Mutating a nanobody against a bacterial thioredoxin

The target was thioredoxin from Ruminiclostridium sufflavum, a member of a family of small redox proteins. The site combined an exposed strand, nearby loops and one face of the C-terminal helix.

Target sequence: MPVRITENNFKQEILQSRIPVLVEFFTDGCVTCKKFSPLLAEIEEEFKGRVRVYKINANINEKLVAEYTILSAPSLLFFSSGKEIERKTGIYAKEQIAETLNKILEESK

Starting nanobody sequence: QVQLQESGGGLVQAGGSLRLSCAVSGITIRNYNMYWYRQAPGKQRELVAIIGDNGTTAYADSAKGRFTISRDNTKNTVYLQMDNLKPEDTAVYYCNANKLRKDYWGQGTQVTVSS

All structures and binding effects described here were computed, not measured. Residues are numbered sequentially along each chain, without an antibody numbering scheme. Each variant was made from the best design so far, called the parent, and compared with it.

The first variant combined Gly52Trp in CDR2 with Asn98Thr in CDR3. Gly52 had only grazed the target's Tyr92, and Asn98 its Ile85 and Glu86. Predicted affinity fell sharply, and the nanobody could not be placed reliably. Tryptophan may have been too bulky for a glycine's space, but either mutation could have been responsible.

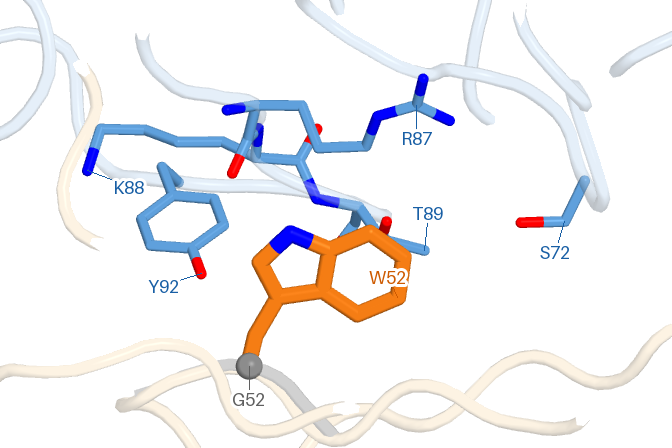
Gly52Trp is laid onto the parent's pose, with the old residue in gray, the new one in orange and target residues, including Arg87, Thr89 and Tyr92, in blue. Each close-up shows one of several predicted models, with close polar atoms joined by dashes; some don't hold up in repeat predictions, and the text doesn't count them.

Next came Tyr59Phe with Leu100Phe. Tyr59 had brushed the target's Leu71, while Leu100 had made backbone hydrogen bonds to target Ile85 and Glu86 and rested against Glu86, Lys103 and Ile104. The pair was predicted to impair binding severely. No dependable complex emerged to show which change mattered.

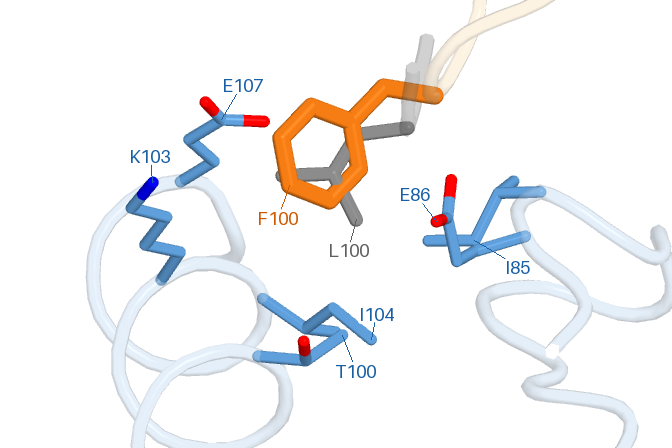
Leu100Phe is shown beside target Glu86, Lys103 and Ile104.

Asn54Asp altered a CDR2 residue that lay against the target's Tyr92 and hydrogen-bonded to both that residue and the Ile91 backbone. Predicted affinity was far lower, with no trustworthy pose. Aspartate has nearly the same shape as asparagine, so its charge or its inability to donate a side-chain hydrogen bond was the likely cause.

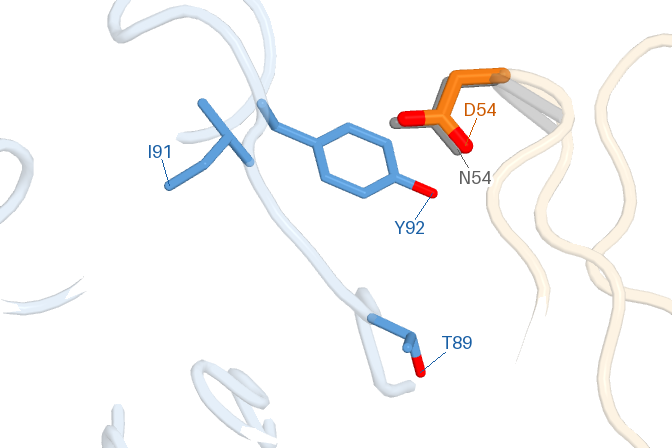
Asn54Asp is overlaid on the parent's pose near target Ile91 and Tyr92.

In CDR1, Asn33Lys replaced a residue hydrogen-bonded to the backbone of target Arg87. This was expected to reduce affinity greatly, and the binding mode became uncertain. Lysine was probably too long to reproduce that close polar contact.

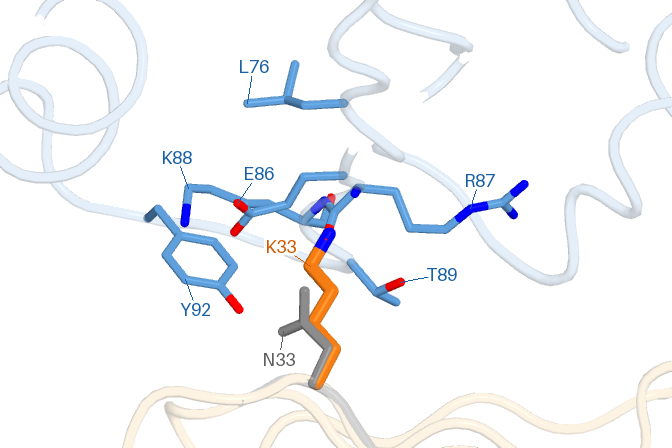
Asn33Lys is laid onto the parent's pose beside target Glu86, Arg87 and Lys88.

Asn54Ile put a hydrophobic side chain in place of the amide bonded to target Ile91 and Tyr92. Predicted affinity decreased steeply, leaving no clear pose. Together with the aspartate result, this suggested that the position depended on the amide's hydrogen bonds, which neither similar size nor nonpolar packing could replace.

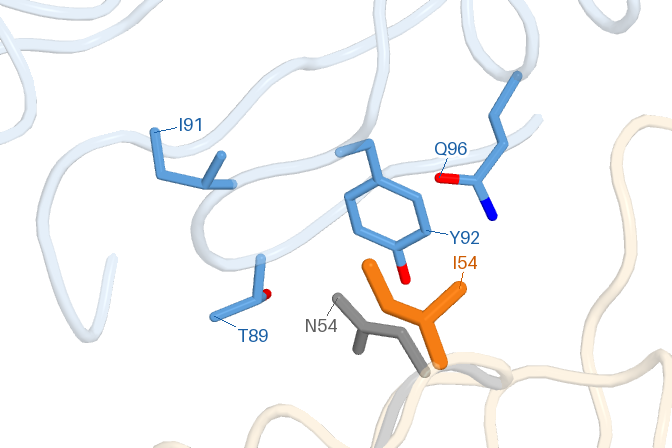
Asn54Ile is overlaid on the parent's pose near target Thr89, Ile91 and Tyr92.

Asn98Ile changed a residue in only light contact with target Ile85 and Glu86. Predicted affinity was much lower, and the complex was poorly defined. Such slight contacts did not explain the loss, although isoleucine, like the earlier threonine, branches near the backbone and may have distorted CDR3.

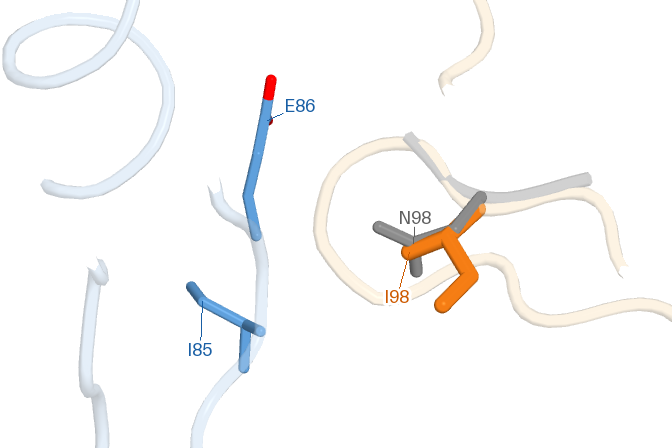
Asn98Ile is shown with target Ile85 and Glu86.

Thr56Leu and Leu100Ser followed together. Thr56 had rested on the target's Thr89, and Leu100 had spanned its strand and helix. The combination was predicted to impair binding heavily and gave no reliable placement. Crowding at the first position and lost packing at the second were both plausible.

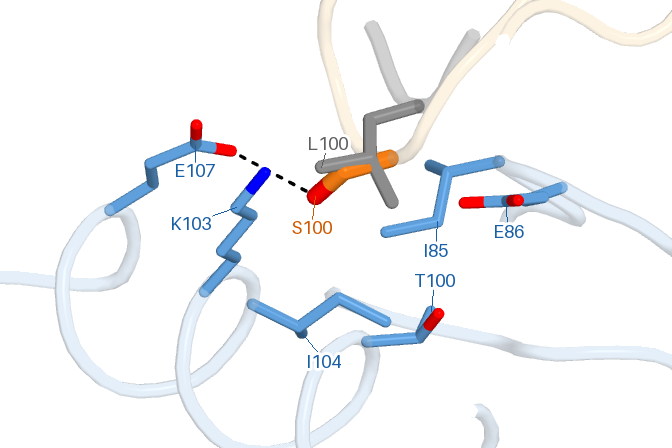
Leu100Ser appears beside target Glu86, Lys103 and Ile104.

Ala58Arg enlarged a small side chain that sat against target Leu71. Predicted affinity fell a long way, and no convincing pose remained. A long, charged residue probably suited this close hydrophobic contact poorly.

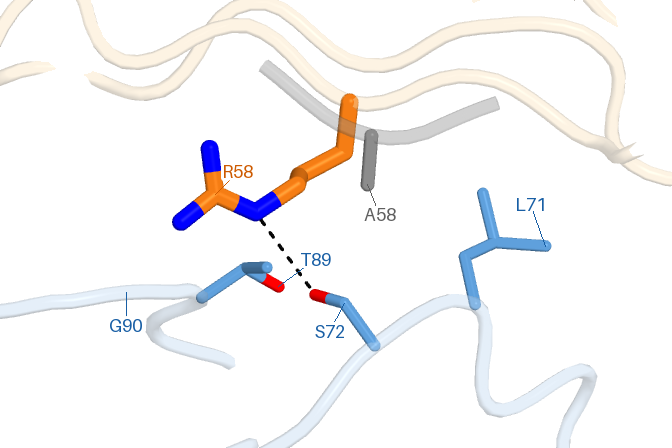
Ala58Arg is shown near target Leu71, Ser72 and Thr89.

Another variant paired Ala58Tyr, at the same contact, with Arg101Lys. Arg101 had hydrogen-bonded to the target's Ser80, leaned on Ile85 and formed a salt bridge with Glu107. Predicted affinity decreased greatly, with the binding mode unresolved. A shortage of room at binder position 58 would fit both tyrosine and arginine, though the lysine may also have contributed.

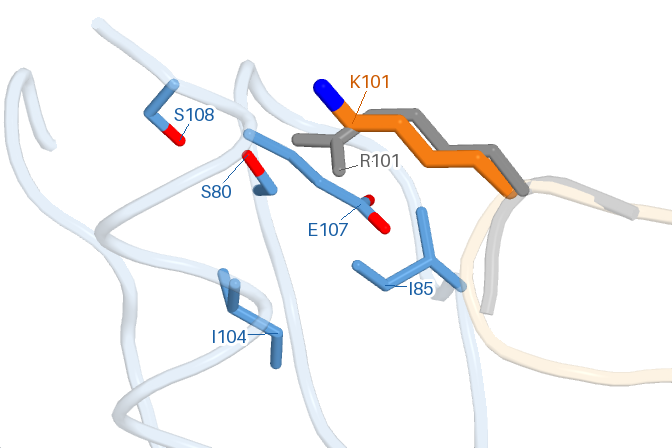
Arg101Lys is laid onto the parent's pose near target Ser80, Ile85 and Glu107.

Asn54Gly with Leu100Pro changed the residues that hydrogen-bonded to target Ile91 and Tyr92 and to target Ile85 and Glu86, respectively. The pair was expected to reduce affinity drastically, and no credible complex was found. Glycine lacks the side-chain amide and proline the backbone NH, so either could have broken hydrogen bonds.

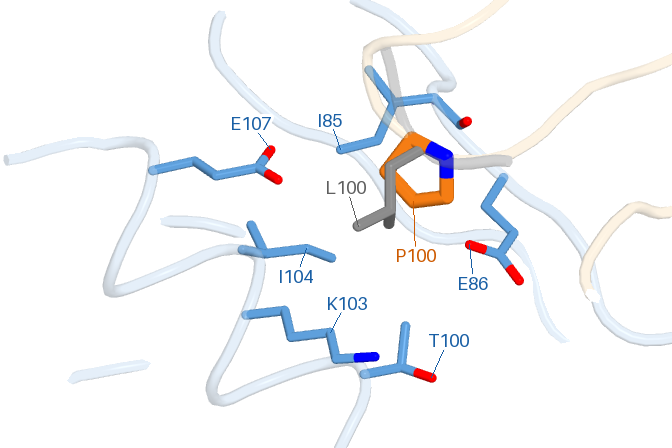
Leu100Pro is overlaid on the parent's pose beside target Ile85 and Glu86.

Leu100Arg, still on the starting design, replaced the leucine lying against target Glu86, Lys103 and Ile104. Predicted affinity rose, and this variant became the parent. Arg100 kept the backbone bond to Glu86, though not to Ile85, stretched along the target's Thr100, Lys103, Ile104 and Glu107, and formed a salt bridge with Glu107. Its long stem probably preserved leucine's packing while its tip added charge pairing.

The neighbours also rearranged. The binder's Asn33 gained a hydrogen bond to target Glu86, and Asn98 gained one to the Ile85 backbone. The binder's Lys99 lost both its salt bridge with target Glu86 and its proximity to the similarly charged Lys88.

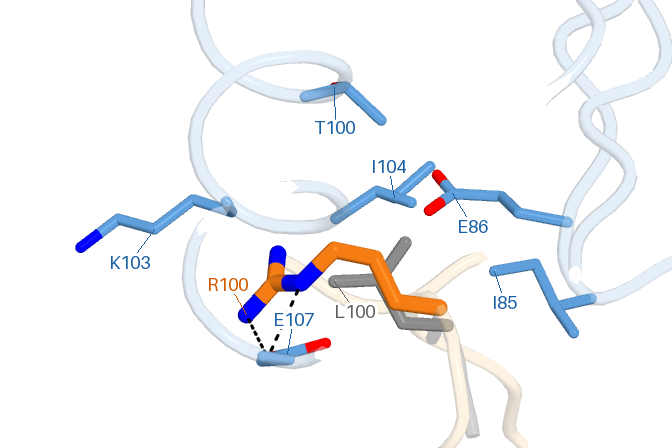
Leu100Arg is shown with target Thr100, Lys103, Ile104 and Glu107.

Ile50Leu reshaped a CDR2 side chain that touched target Leu71. It was predicted to improve binding and was carried forward with Arg100. Leu50 reached target Thr89 as well as Leu71, suggesting that moving the branch point gave a closer fit. Elsewhere, the binder's Asp53 settled against target Tyr92, while Arg101 gained packing with target Glu107 and a hydrogen bond to the Ile104 backbone.

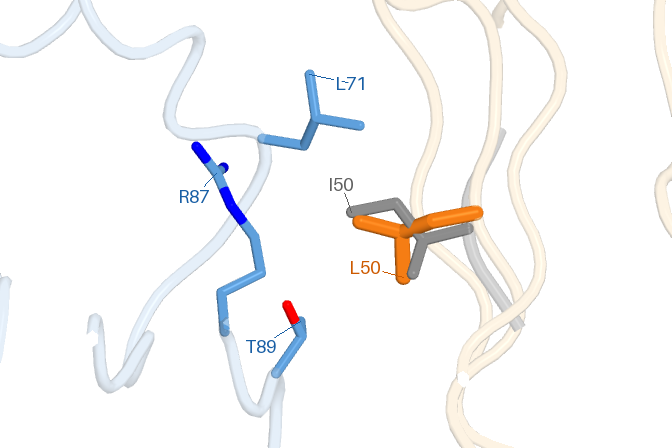
Ile50Leu appears beside target Leu71, Arg87 and Thr89.

Thr56Asp and Asn98Leu were then combined. Thr56 had contacted target Thr89, and Asn98 had bonded to the backbone of target Ile85. Predicted affinity was far lower, without a dependable pose. Leucine cannot make side-chain hydrogen bonds, and aspartate brought charge to a packing contact, but the two effects could not be separated.

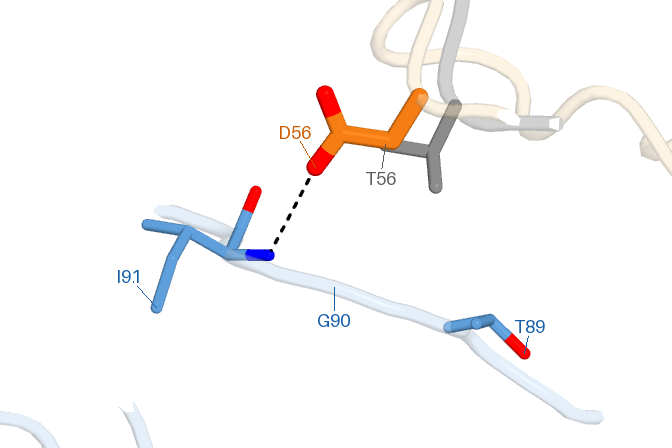
Thr56Asp is shown near target Thr89, Gly90 and Ile91.

Asp53Asn with Thr56Ser made two conservative changes. Asp53 had packed against and hydrogen-bonded to target Tyr92 while lying near the similarly charged Glu86, and Thr56 had rested on target Thr89. Predicted affinity fell steeply, and the placement became unreliable. Any relief of repulsion was apparently outweighed, perhaps by an altered bond to Tyr92 or the loss of threonine's methyl group.

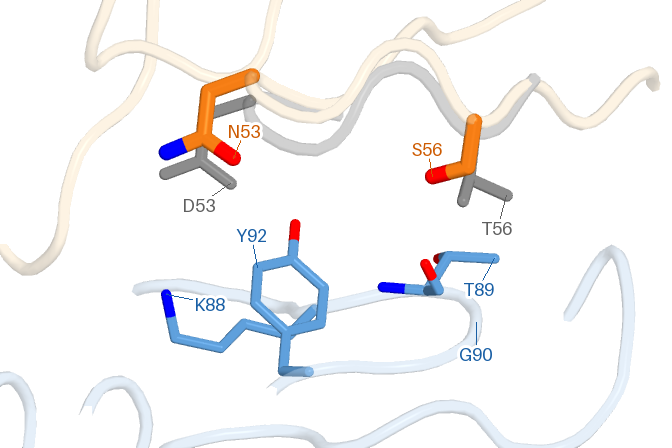
Asp53Asn and Thr56Ser are laid onto the parent's pose near target Thr89 and Tyr92.

Leu50Ala shortened the side chain touching target Leu71 and Thr89. The mutation was expected to reduce affinity severely, and no well-defined complex resulted. Alanine probably left empty a space that isoleucine had partly filled and leucine had filled better.

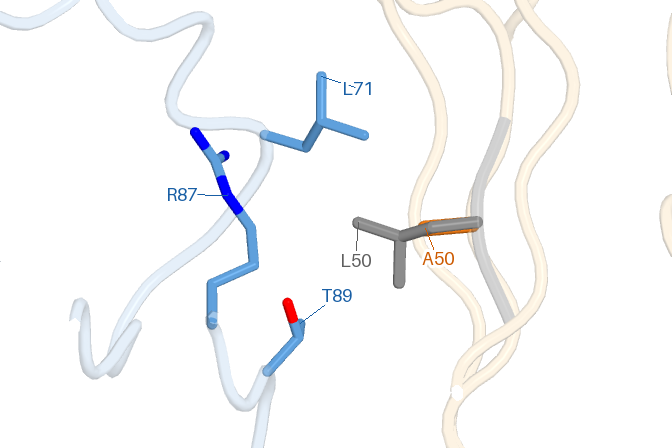
Leu50Ala is shown with target Leu71, Arg87 and Thr89.

Arg100Gly removed the side chain that ran along the target's helix to Glu107. Predicted affinity decreased sharply. Gly100 retained the backbone hydrogen bond to target Glu86, but the packing and salt bridge were gone, implying that the side chain supplied much of this position's value.

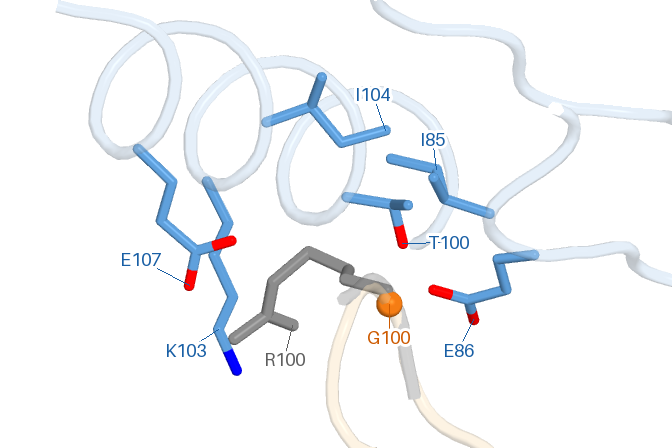
Arg100Gly appears beside target Glu86, Lys103, Ile104 and Glu107.

Lys99Gln was paired with Arg101Phe. Lys99 by then only skimmed target Glu86. Arg101 had hydrogen-bonded to target Ser80, Ser108 and the Ile104 backbone, lain against Ile85 and Glu107, and formed a salt bridge with the latter. Predicted affinity increased, and both mutations joined the parent. Gln99 remained marginal, whereas Phe101 nestled among target Ser80, Ile85, Ile104, Glu107 and Ser108. A ring covering the isoleucines may have more than repaid the lost polar bonds, although neither mutation was tested alone.

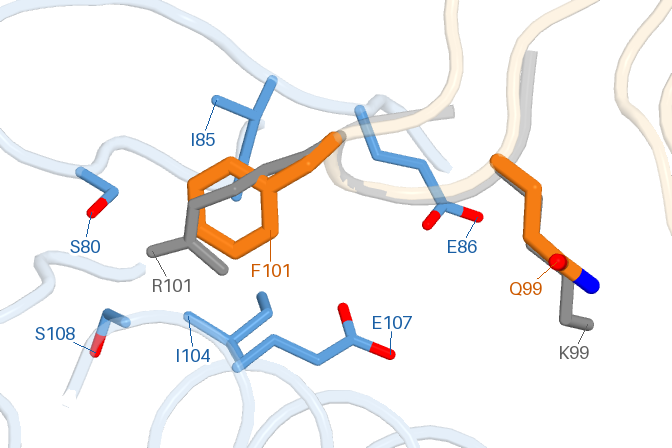
Arg101Phe and Lys99Gln are shown with target Ser80, Ile85, Glu86, Ile104 and Glu107.

Asn54Glu and Phe101Tyr changed the amide bonded to target Ile91 and Tyr92 and the ring lying on target Ile85 and Ile104. Together they were predicted to impair binding greatly, leaving the pose in doubt. Earlier losses at binder position 54 made glutamate the likelier cause, so tyrosine's own effect stayed unknown.

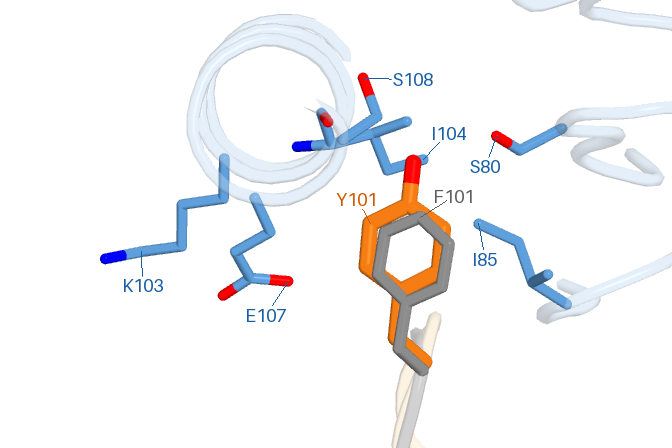
Phe101Tyr is overlaid on the parent's pose near target Ser80, Ile85 and Ile104.

Asp53Gly removed a side chain hydrogen-bonded to target Tyr92. Predicted affinity was much lower. Gly53 made no lasting contact and the nanobody shifted, losing the bond from its Asn33 to target Glu86 and the contact of its Leu50 with target Thr89. Aspartate therefore seemed to help hold the wider interface in register.

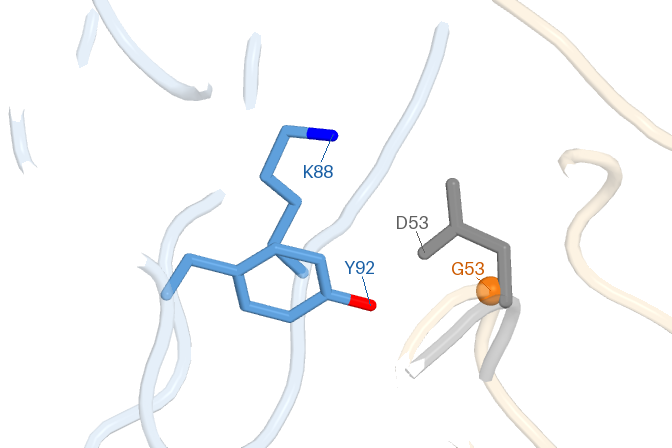
Asp53Gly is shown near target Lys88 and Tyr92.

The best design overall carried Ile50Leu, Lys99Gln, Leu100Arg and Arg101Phe. Its predicted affinity was far higher than that of the starting nanobody, and its interface was modelled with confidence.

Final nanobody sequence: QVQLQESGGGLVQAGGSLRLSCAVSGITIRNYNMYWYRQAPGKQRELVALIGDNGTTAYADSAKGRFTISRDNTKNTVYLQMDNLKPEDTAVYYCNANQRFKDYWGQGTQVTVSS

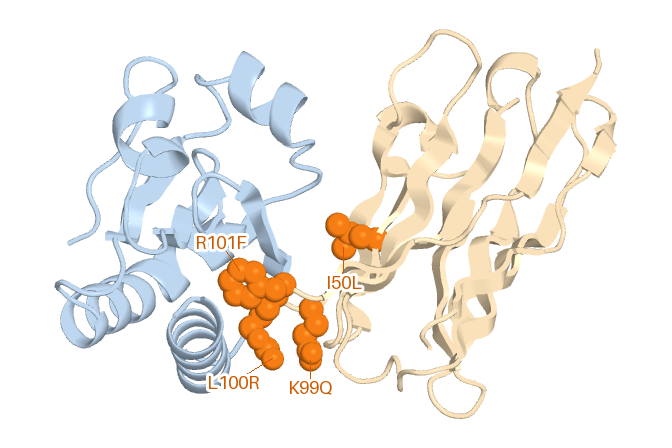
The whole final complex is shown with the target in pale blue, the binder in pale orange and the side chains that differ from the start as orange spheres.

Against the target's helix, the predictions favored a long, positive side chain at binder position 100, able to lie along the surface and reach Glu107. Beside it they favored Phe101 over target Ile85 and Ile104, at least in company with Gln99. Around target Leu71 and Thr89 they favored closely fitted, uncharged binder residues: leucine at 50, a small alanine at 58 and, less certainly, threonine at 56. The binder's Leu47 and Tyr35, never varied, added packing against target Thr69 and Leu71 and against Arg87, respectively.

Along the target's strand and the loop bearing Tyr92, the predictions favored keeping the binder's short hydrogen-bonding residues, Asn33, Asp53, Asn54 and Asn98. They argued against replacing these, even with a near match such as aspartate at 54, against adding bulk at 58, and against cutting back the side chains at 50 and 100.